The target is an SDR family NAD(P)-dependent oxidoreductase from an unclassified Mycobacterium.

Target sequence, possibly one domain of the protein: MQLTGNTVLVTGGATGIGRDLAESFHWLGNQVIIVGRCHSLLQSVADANPGMQCLRLDPGDPADIRRFAIELPARYPGLDLVINNVLCAACAERRVPGGPETAPDIETIGPLGPMRLIAAVLPTLATRPCAAIVNVTCDVAGVPKAATPRYRVTRAALRAYGRLLRYQLRDSSVRVIDVTHRGCGPGSAPASPAGVSAARRAAPVLSRVGAA

Starting binder sequence: MKLEEFLKNKEELKEFLKKDKDVASKFKTVEDYLDYAYDYIDKNVEDEEEAEELEELAEGLALFLYMNGMIGTGESLSDDFREIVEFIKEELNK

Co-folded model of the target and the binder:
Amino acid sequence: MQLTGNTVLVTGGATGIGRDLAESFHWLGNQVIIVGRCHSLLQSVADANPGMQCLRLDPGDPADIRRFAIELPARYPGLDLVINNVLCAACAERRVPGGPETAPDIETIGPLGPMRLIAAVLPTLATRPCAAIVNVTCDVAGVPKAATPRYRVTRAALRAYGRLLRYQLRDSSVRVIDVTHRGCGPGSAPASPAGVSAARRAAPVLSRVGAA
Amino acid sequence: MKLEEFLKNKEELKEFLKKDKDVASKFKTVEDYLDYAYDYIDKNVEDEEEAEELEELAEGLALFLYMNGMIGTGESLSDDFREIVEFIKEELNK
Repeated sequence: MQLTGNTVLVTGGATGIGRDLAESFHWLGNQVIIVGRCHSLLQSVADANPGMQCLRLDPGDPADIRRFAIELPARYPGLDLVINNVLCAACAERRVPGGPETAPDIETIGPLGPMRLIAAVLPTLATRPCAAIVNVTCDVAGVPKAATPRYRVTRAALRAYGRLLRYQLRDSSVRVIDVTHRGCGPGSAPASPAGVSAARRAAPVLSRVGAA
Repeated sequence: MKLEEFLKNKEELKEFLKKDKDVASKFKTVEDYLDYAYDYIDKNVEDEEEAEELEELAEGLALFLYMNGMIGTGESLSDDFREIVEFIKEELNK
């Protein structure tokens, strides 16, 4: 898949790896839409990246997913790449002081949000000559298991659903790509300088999209 | 879609199962099995790509065992696993 000239939706795009990916795709010459629960945080990122768009979405609310499924194709019929960030609380927290709203806390909202999001975007992606869904999950190595039980179940479910979709979509224009982000463990503080560290953190996902 | 098609790497899953033929009798729940599997991989597998592949196989096995009624869930995750299985079954019928 080309890394330029796409319309790209990024969940959890206001912080962490989601922001790194959103800014990287934006810099490469894509139309980027970031989604998340905190509109003011999304707007701050969009203001820093001229042309970037934002939409509020709570993936833990099925009614909000249904609203989003109607709004998205109406506003962005050219959507061809979805970055579905499914992050553990430890990875989400390292980027946002005092803000629990920047990425969905799977331990609070439960496992179905990320999968419902995939189902919601598929009809729009299926209209495109080349499209992809990228599921980005955390490496939970070194994270206490008691802190992430619902996240681990969610990651397992998301991978199983991805295998299903790859089979169902095998003769279509839509690809499903699973990527593990290795920067989630306790020893994974952001490297300095921040801008260079952002590009390094995004590179594995960009490589997988480019190879698809 | 058949379960075998669902699990793309069934030969690797079969080899994993041969090493641990009594998973259901060793662990009462998916949670206990996954905790064991993750701890084992963290302690014994240094290559990050290999560790991720083994984690994926373990997660696929857990879901397979649960979908076939061979292992239960813990009380904290039983609704989650039920909802996940219902969602996947519904999606299979589209």

Binding was never measured; all structures and outcomes here are computational predictions.

## Candidate 1

Changing the binder's E to L at position 49 and E to A at position 83 ranked lower than the parent, here the starting design. E83 had rested against target L112, while E49 had no consistent partner. The candidate could not be placed reliably on the target, so neither change could be singled out.

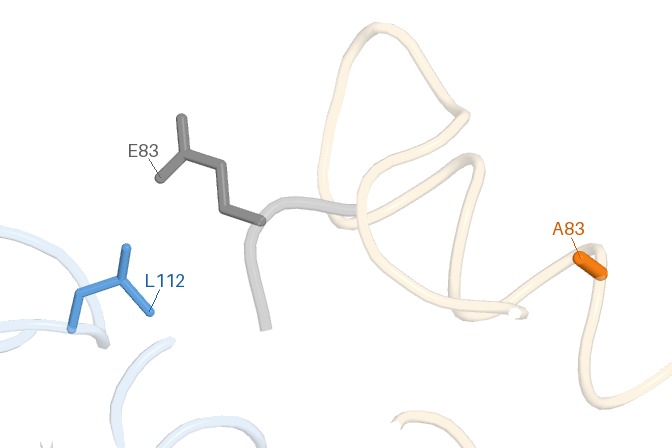
E to A at position 83 near target L112, overlaid on the parent's pose, with the old side chain gray, the new one orange and the target blue. The close-ups each come from a single predicted structure, whose polar contacts are dashed; the text counts only contacts that most of the models share.

## Candidate 2

With E to I at position 56 and D to E at position 80, the design ranked higher and became the parent. In binder helix 4, E56 had formed a salt bridge with target R163 but also sat near the like-charged D178. I56 lay against target R155 and R159 instead, plausibly relieving repulsion while covering the arginines' nonpolar stems. In helix 5, E80 kept the contact with target P111 and the salt bridge to R150. The two changes were not tested separately.

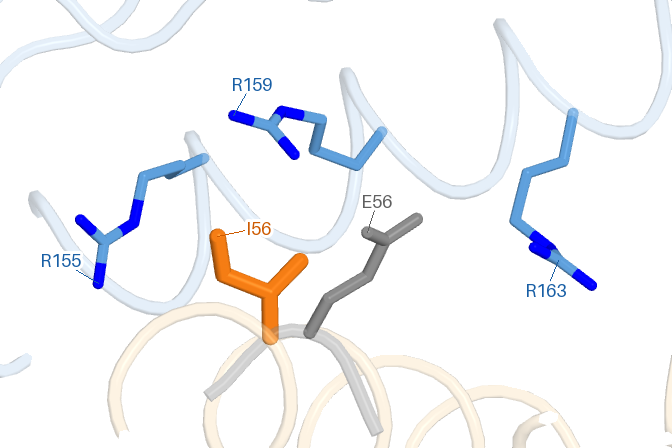
E to I at position 56, with target R155, R159 and R163.

## Candidate 3

F to L at position 6, paired with L to T at position 63, ranked lower. Binder F6, in helix 1, had touched target A160 and L164, and L63, in helix 4, had touched A156 and A157. Smaller side chains may have covered this nonpolar strip less well, though no dependable pose emerged to show it.

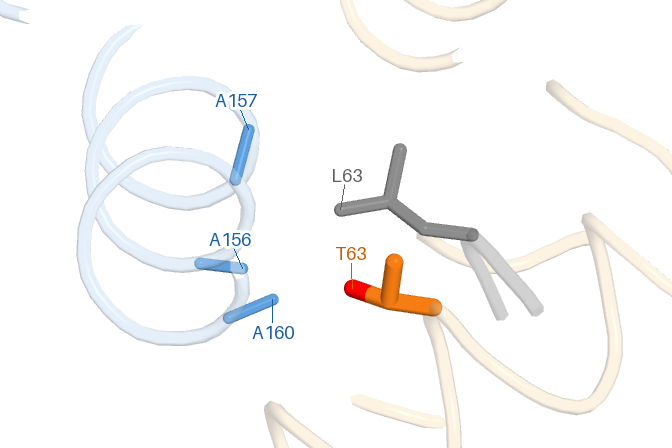
L to T at position 63, with target A156, A157 and A160.

## Candidate 4

The design ranked far lower after I to F at position 84 and L to R at position 92. In binder helix 5, I84 had nestled against target P111, M115 and A157, and L92 against L164. The new binding arrangement was uncertain. Crowding by the ring or a charge on a hydrophobic surface could each explain the drop.

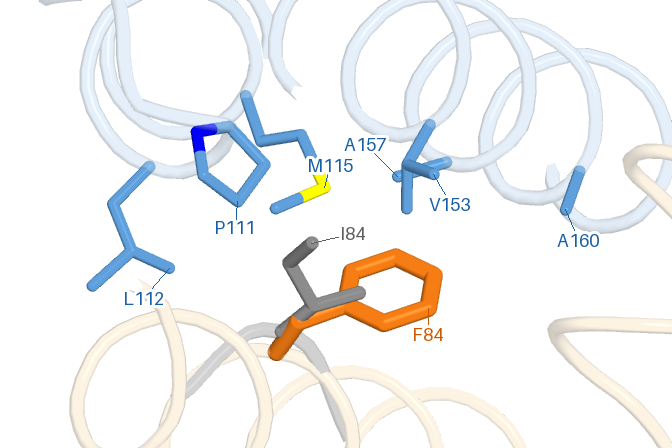
I to F at position 84, with target residues including P111, M115 and A157.

## Candidate 5

Combining F to L at position 6 with F to L at position 87 ranked far lower. Binder F87, in helix 5, had spanned target L112, M115, R116 and Y161, a patch that leucine probably could not fill. The model found no convincing placement, and the loss of F6 from target A160 and L164 may also have mattered.

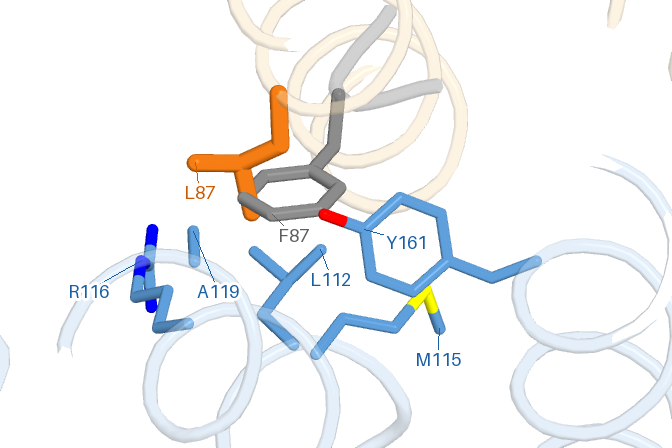
F to L at position 87, with target L112, M115, R116, A119 and Y161.

## Candidate 6

L to E at position 77, together with F to L at position 87, also ranked far lower. Binder L77 had reached from a loop onto target P149 and V153, nonpolar partners ill suited to a carboxylate. The pose was again unreliable. Sharing L87 with the previous candidate cast suspicion on that change without isolating it.

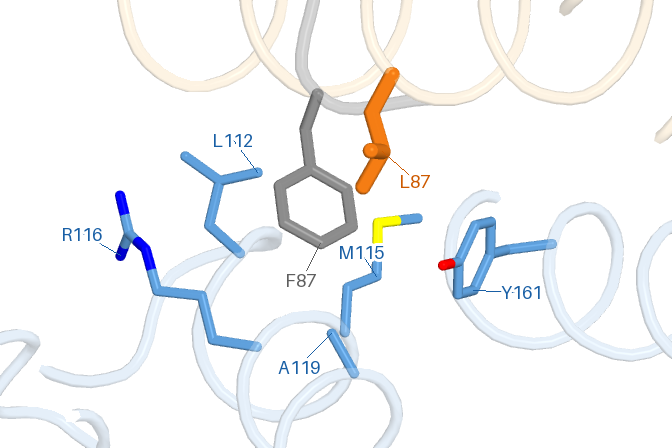
F to L at position 87, with target residues including M115 and Y161.

## Candidate 7

A candidate carrying K to S at position 2 and E to R at position 12 ranked lower. Neither binder residue, one in the N-terminal loop and one in helix 2, had touched the target consistently, yet the pose became uncertain. The contacts did not explain this result.

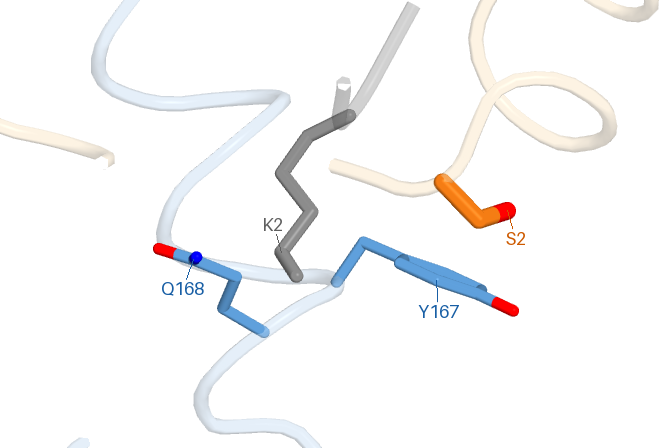
K to S at position 2, overlaid on the parent's pose near target Y167 and Q168.

## Candidate 8

F to Y at position 6 and E to R at position 91 together ranked lower. Binder Y6 stayed on target L164 and hydrogen-bonded to R163, but left A160. Binder R91 kept target Y161, lost A119 and added a backbone hydrogen bond to Q168. The pose shifted, and binder D42 lost its salt bridge to target K145. The added hydrogen bonds apparently did not compensate for the rearrangement.

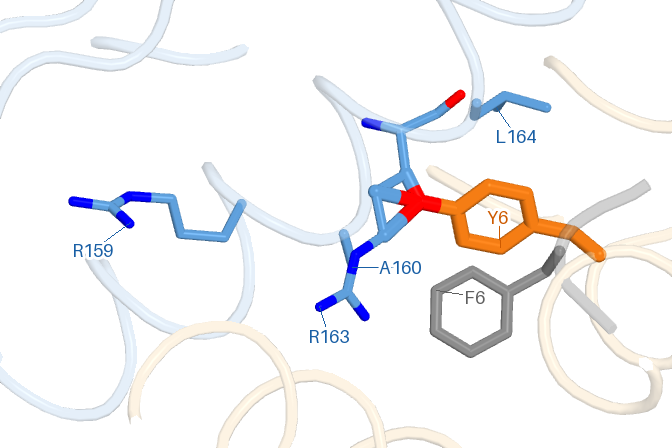
F to Y at position 6, with target R159, A160, R163 and L164.

## Candidate 9

The design ranked lower with E to D at position 83 and F to Y at position 87, and it had no trustworthy pose. The shorter binder D83 may have fallen short of target L112. Y87 kept a ring, but its hydroxyl may have fitted poorly in the patch around target M115 and Y161.

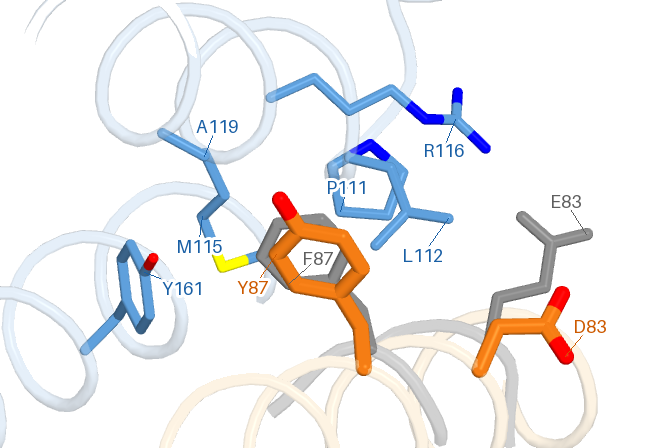
F to Y at position 87 and E to D at position 83, with target residues including L112, M115 and Y161.

## Candidate 10

E to F at position 5 and F to W at position 81 ranked far higher, and both entered the parent. In binder helix 1, E5 had touched target Y167, whereas F5 also reached L164. In helix 5, W81 met target V153 as F81 had, perhaps filling the space better. The pose shifted, giving binder E52 a hydrogen bond to target T180 and binder E55 a salt bridge to R159, while the binder's contact through D42 with target K145 disappeared. Either change could have driven the gain.

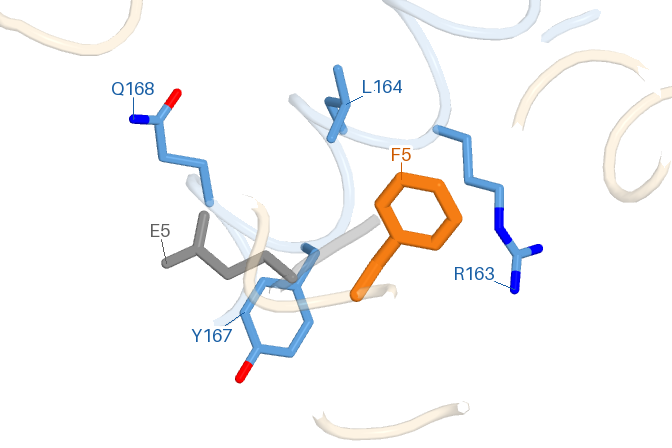
E to F at position 5, with target R163, L164, Y167 and Q168.

## Candidate 11

Pairing G to I at position 60 with F to I at position 87 ranked far lower. Binder G60, in helix 4, had only grazed target A160, and I60 settled against both A160 and R163. Binder I87, however, retained only target M115, losing L112, R116 and Y161. That loss was the likelier cause, and new salt bridges elsewhere did not rescue the design.

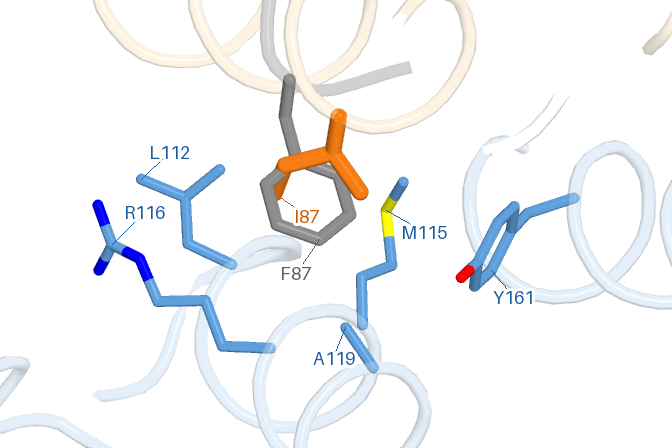
F to I at position 87, with target L112, M115, R116, A119 and Y161.

## Candidate 12

With K to E at position 8 and L to R at position 63, the candidate ranked far lower and could not be positioned with confidence. Binder K8 had touched target Y167 near the like-charged R170, so an acid there was chemically reasonable. Binder L63 had lain on target A160, and R63 may have forced a charge onto that nonpolar surface, though its effect was not isolated.

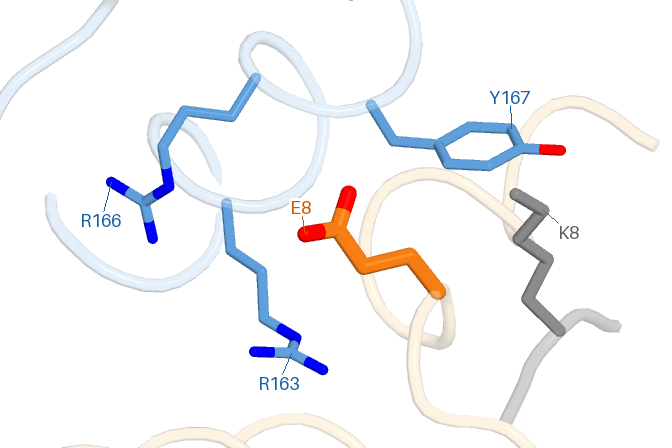
K to E at position 8, overlaid on the parent's pose near target R163, R166 and Y167.

## Candidate 13

F to E at position 5, a reversal, and G to T at position 60 ranked higher and formed the next parent. Binder E5 gave up the ring's contacts with target L164 and Y167, but binder F64 now reached L164 and binder M1 reached Y167. T60 leaned on target R163, perhaps supplying surface that glycine lacked, and binder D35 gained a salt bridge to target R152. F5 was evidently dispensable in this setting, which suggested that W81 had contributed to the earlier gain.

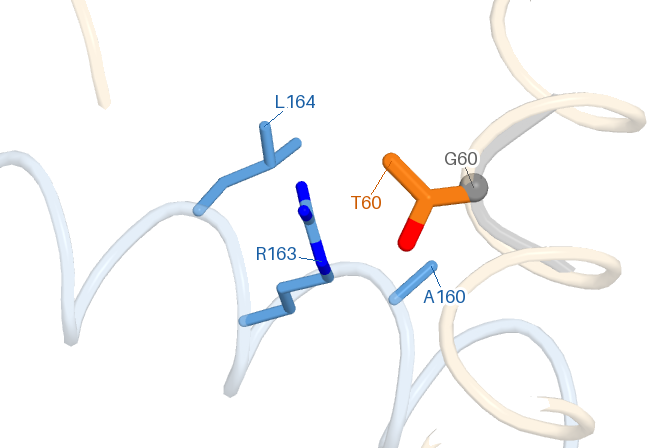
G to T at position 60, with target A160, R163 and L164.

## Candidate 14

I to E at position 84 with L to V at position 92 ranked far lower. Binder E84 kept target P111, M115 and A157, added L112 and hydrogen-bonded to T154. Burying a charge among mostly nonpolar residues probably cost more than those additions returned. The shorter binder V92 also lost target L165, while keeping Y161, L164 and the backbone hydrogen bond to Q168.

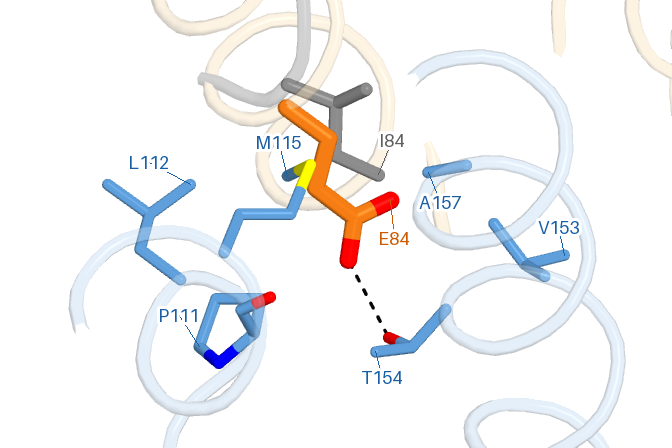
I to E at position 84, with target residues including P111, M115, T154 and A157.

## Candidate 15

The ranking hardly moved with M to Q at position 1 and D to E at position 35. Binder Q1 let go of target Y167, and E35, in helix 3, merely brushed target R152 where D35 had made a salt bridge. Neither interaction appeared essential, and the parent was kept.

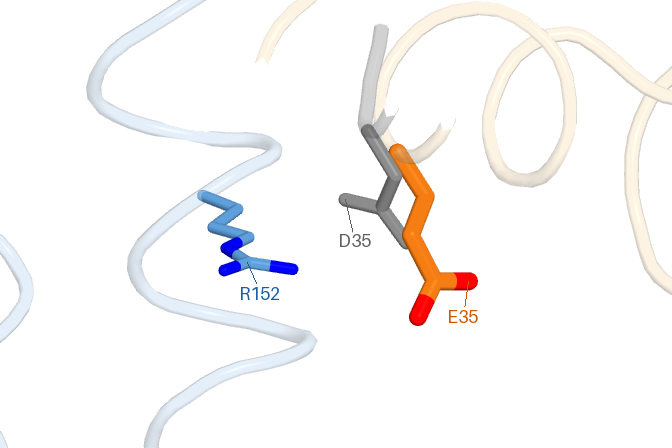
D to E at position 35, with target R152.

## Candidate 16

F to Q at position 6 and E to R at position 83 ranked about level with the parent, which was retained. Binder Q6 kept target Y167 but lost L164, as did binder F64. Binder R83 still lay on target L112, despite the like-charged R116 nearby. Position 6 therefore needed no ring in this parent, and side-chain length may have mattered more than charge at position 83.

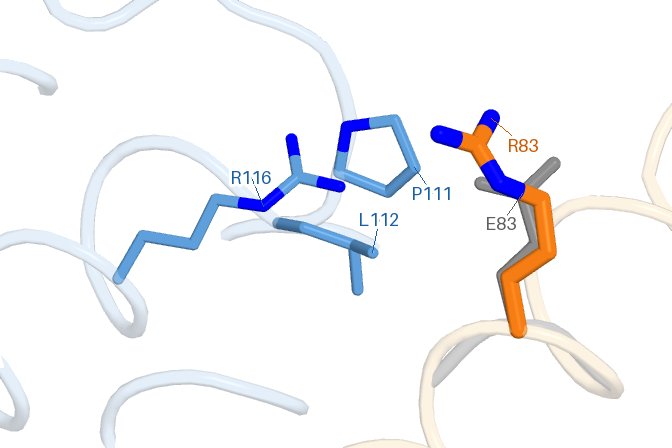
E to R at position 83, with target P111, L112 and R116.

## Candidate 17

E to N at position 48 and S to D at position 76 left the ranking essentially unchanged, and neither was adopted. Binder N48, in helix 4, still touched target R182 without the former salt bridge. In the binder's loop, D76 only skimmed target R150, as S76 had. Charge pairing at these sites seemed to matter little.

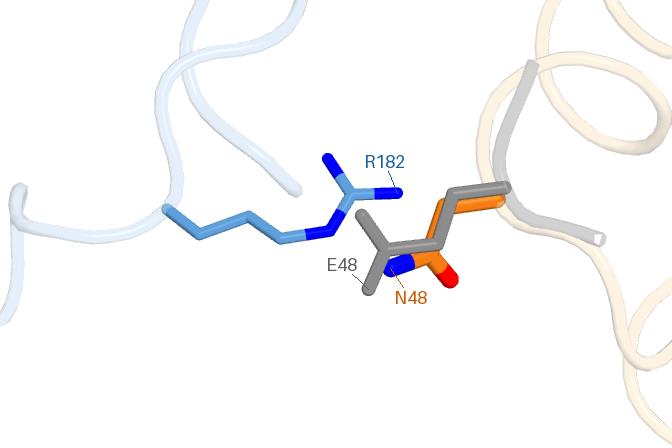
E to N at position 48, with target R182.

## What the predictions favor

Candidate 13 was the best overall, ranking far higher than the start with a confidently modelled interface. It carried E to I at position 56, G to T at position 60, D to E at position 80 and F to W at position 81.

Final binder sequence: MKLEEFLKNKEELKEFLKKDKDVASKFKTVEDYLDYAYDYIDKNVEDEEEAEELEILAETLALFLYMNGMIGTGESLSDEWREIVEFIKEELNK

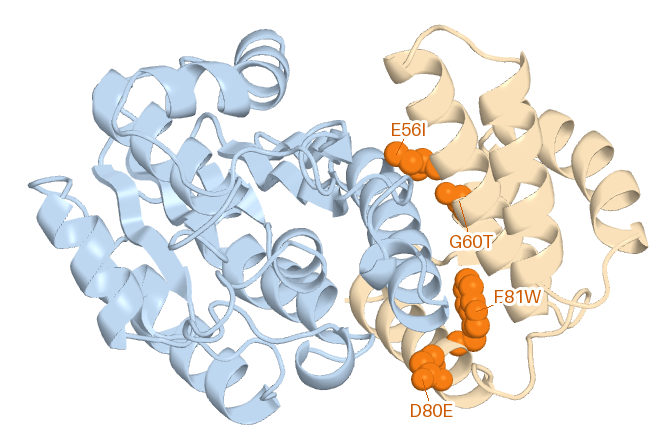
The final complex, with the target pale blue, the binder pale orange and side chains that differ from the start as orange spheres.

The predictions favored a hydrophobic face on binder helix 5: F87 across target L112, M115, R116 and Y161; I84 against P111, M115 and A157; W81 on V153; and L92 against Y161, L164 and L165. Every candidate that replaced binder F87, I84, L92, L63 or L77 ranked lower, although each carried a second change. Adding charge at positions 63, 77, 84 and 92, or replacing the phenylalanine at 87, looked best avoided.

Along binder helix 4, the predictions favored uncharged I56 and T60 against the stretch of target holding R159 and R163. Acidic binder residues completed the modelled interface, with E55 and E59 paired to target R159, E80 to R150, and E52 to R208 and T180. Binder positions 1, 6, 35, 48, 76 and 83 tolerated the substitutions tried in the final parent. Overall, the predictions favored well-fitted nonpolar packing, and extra hydrogen bonds or salt bridges did not make up for disturbing it.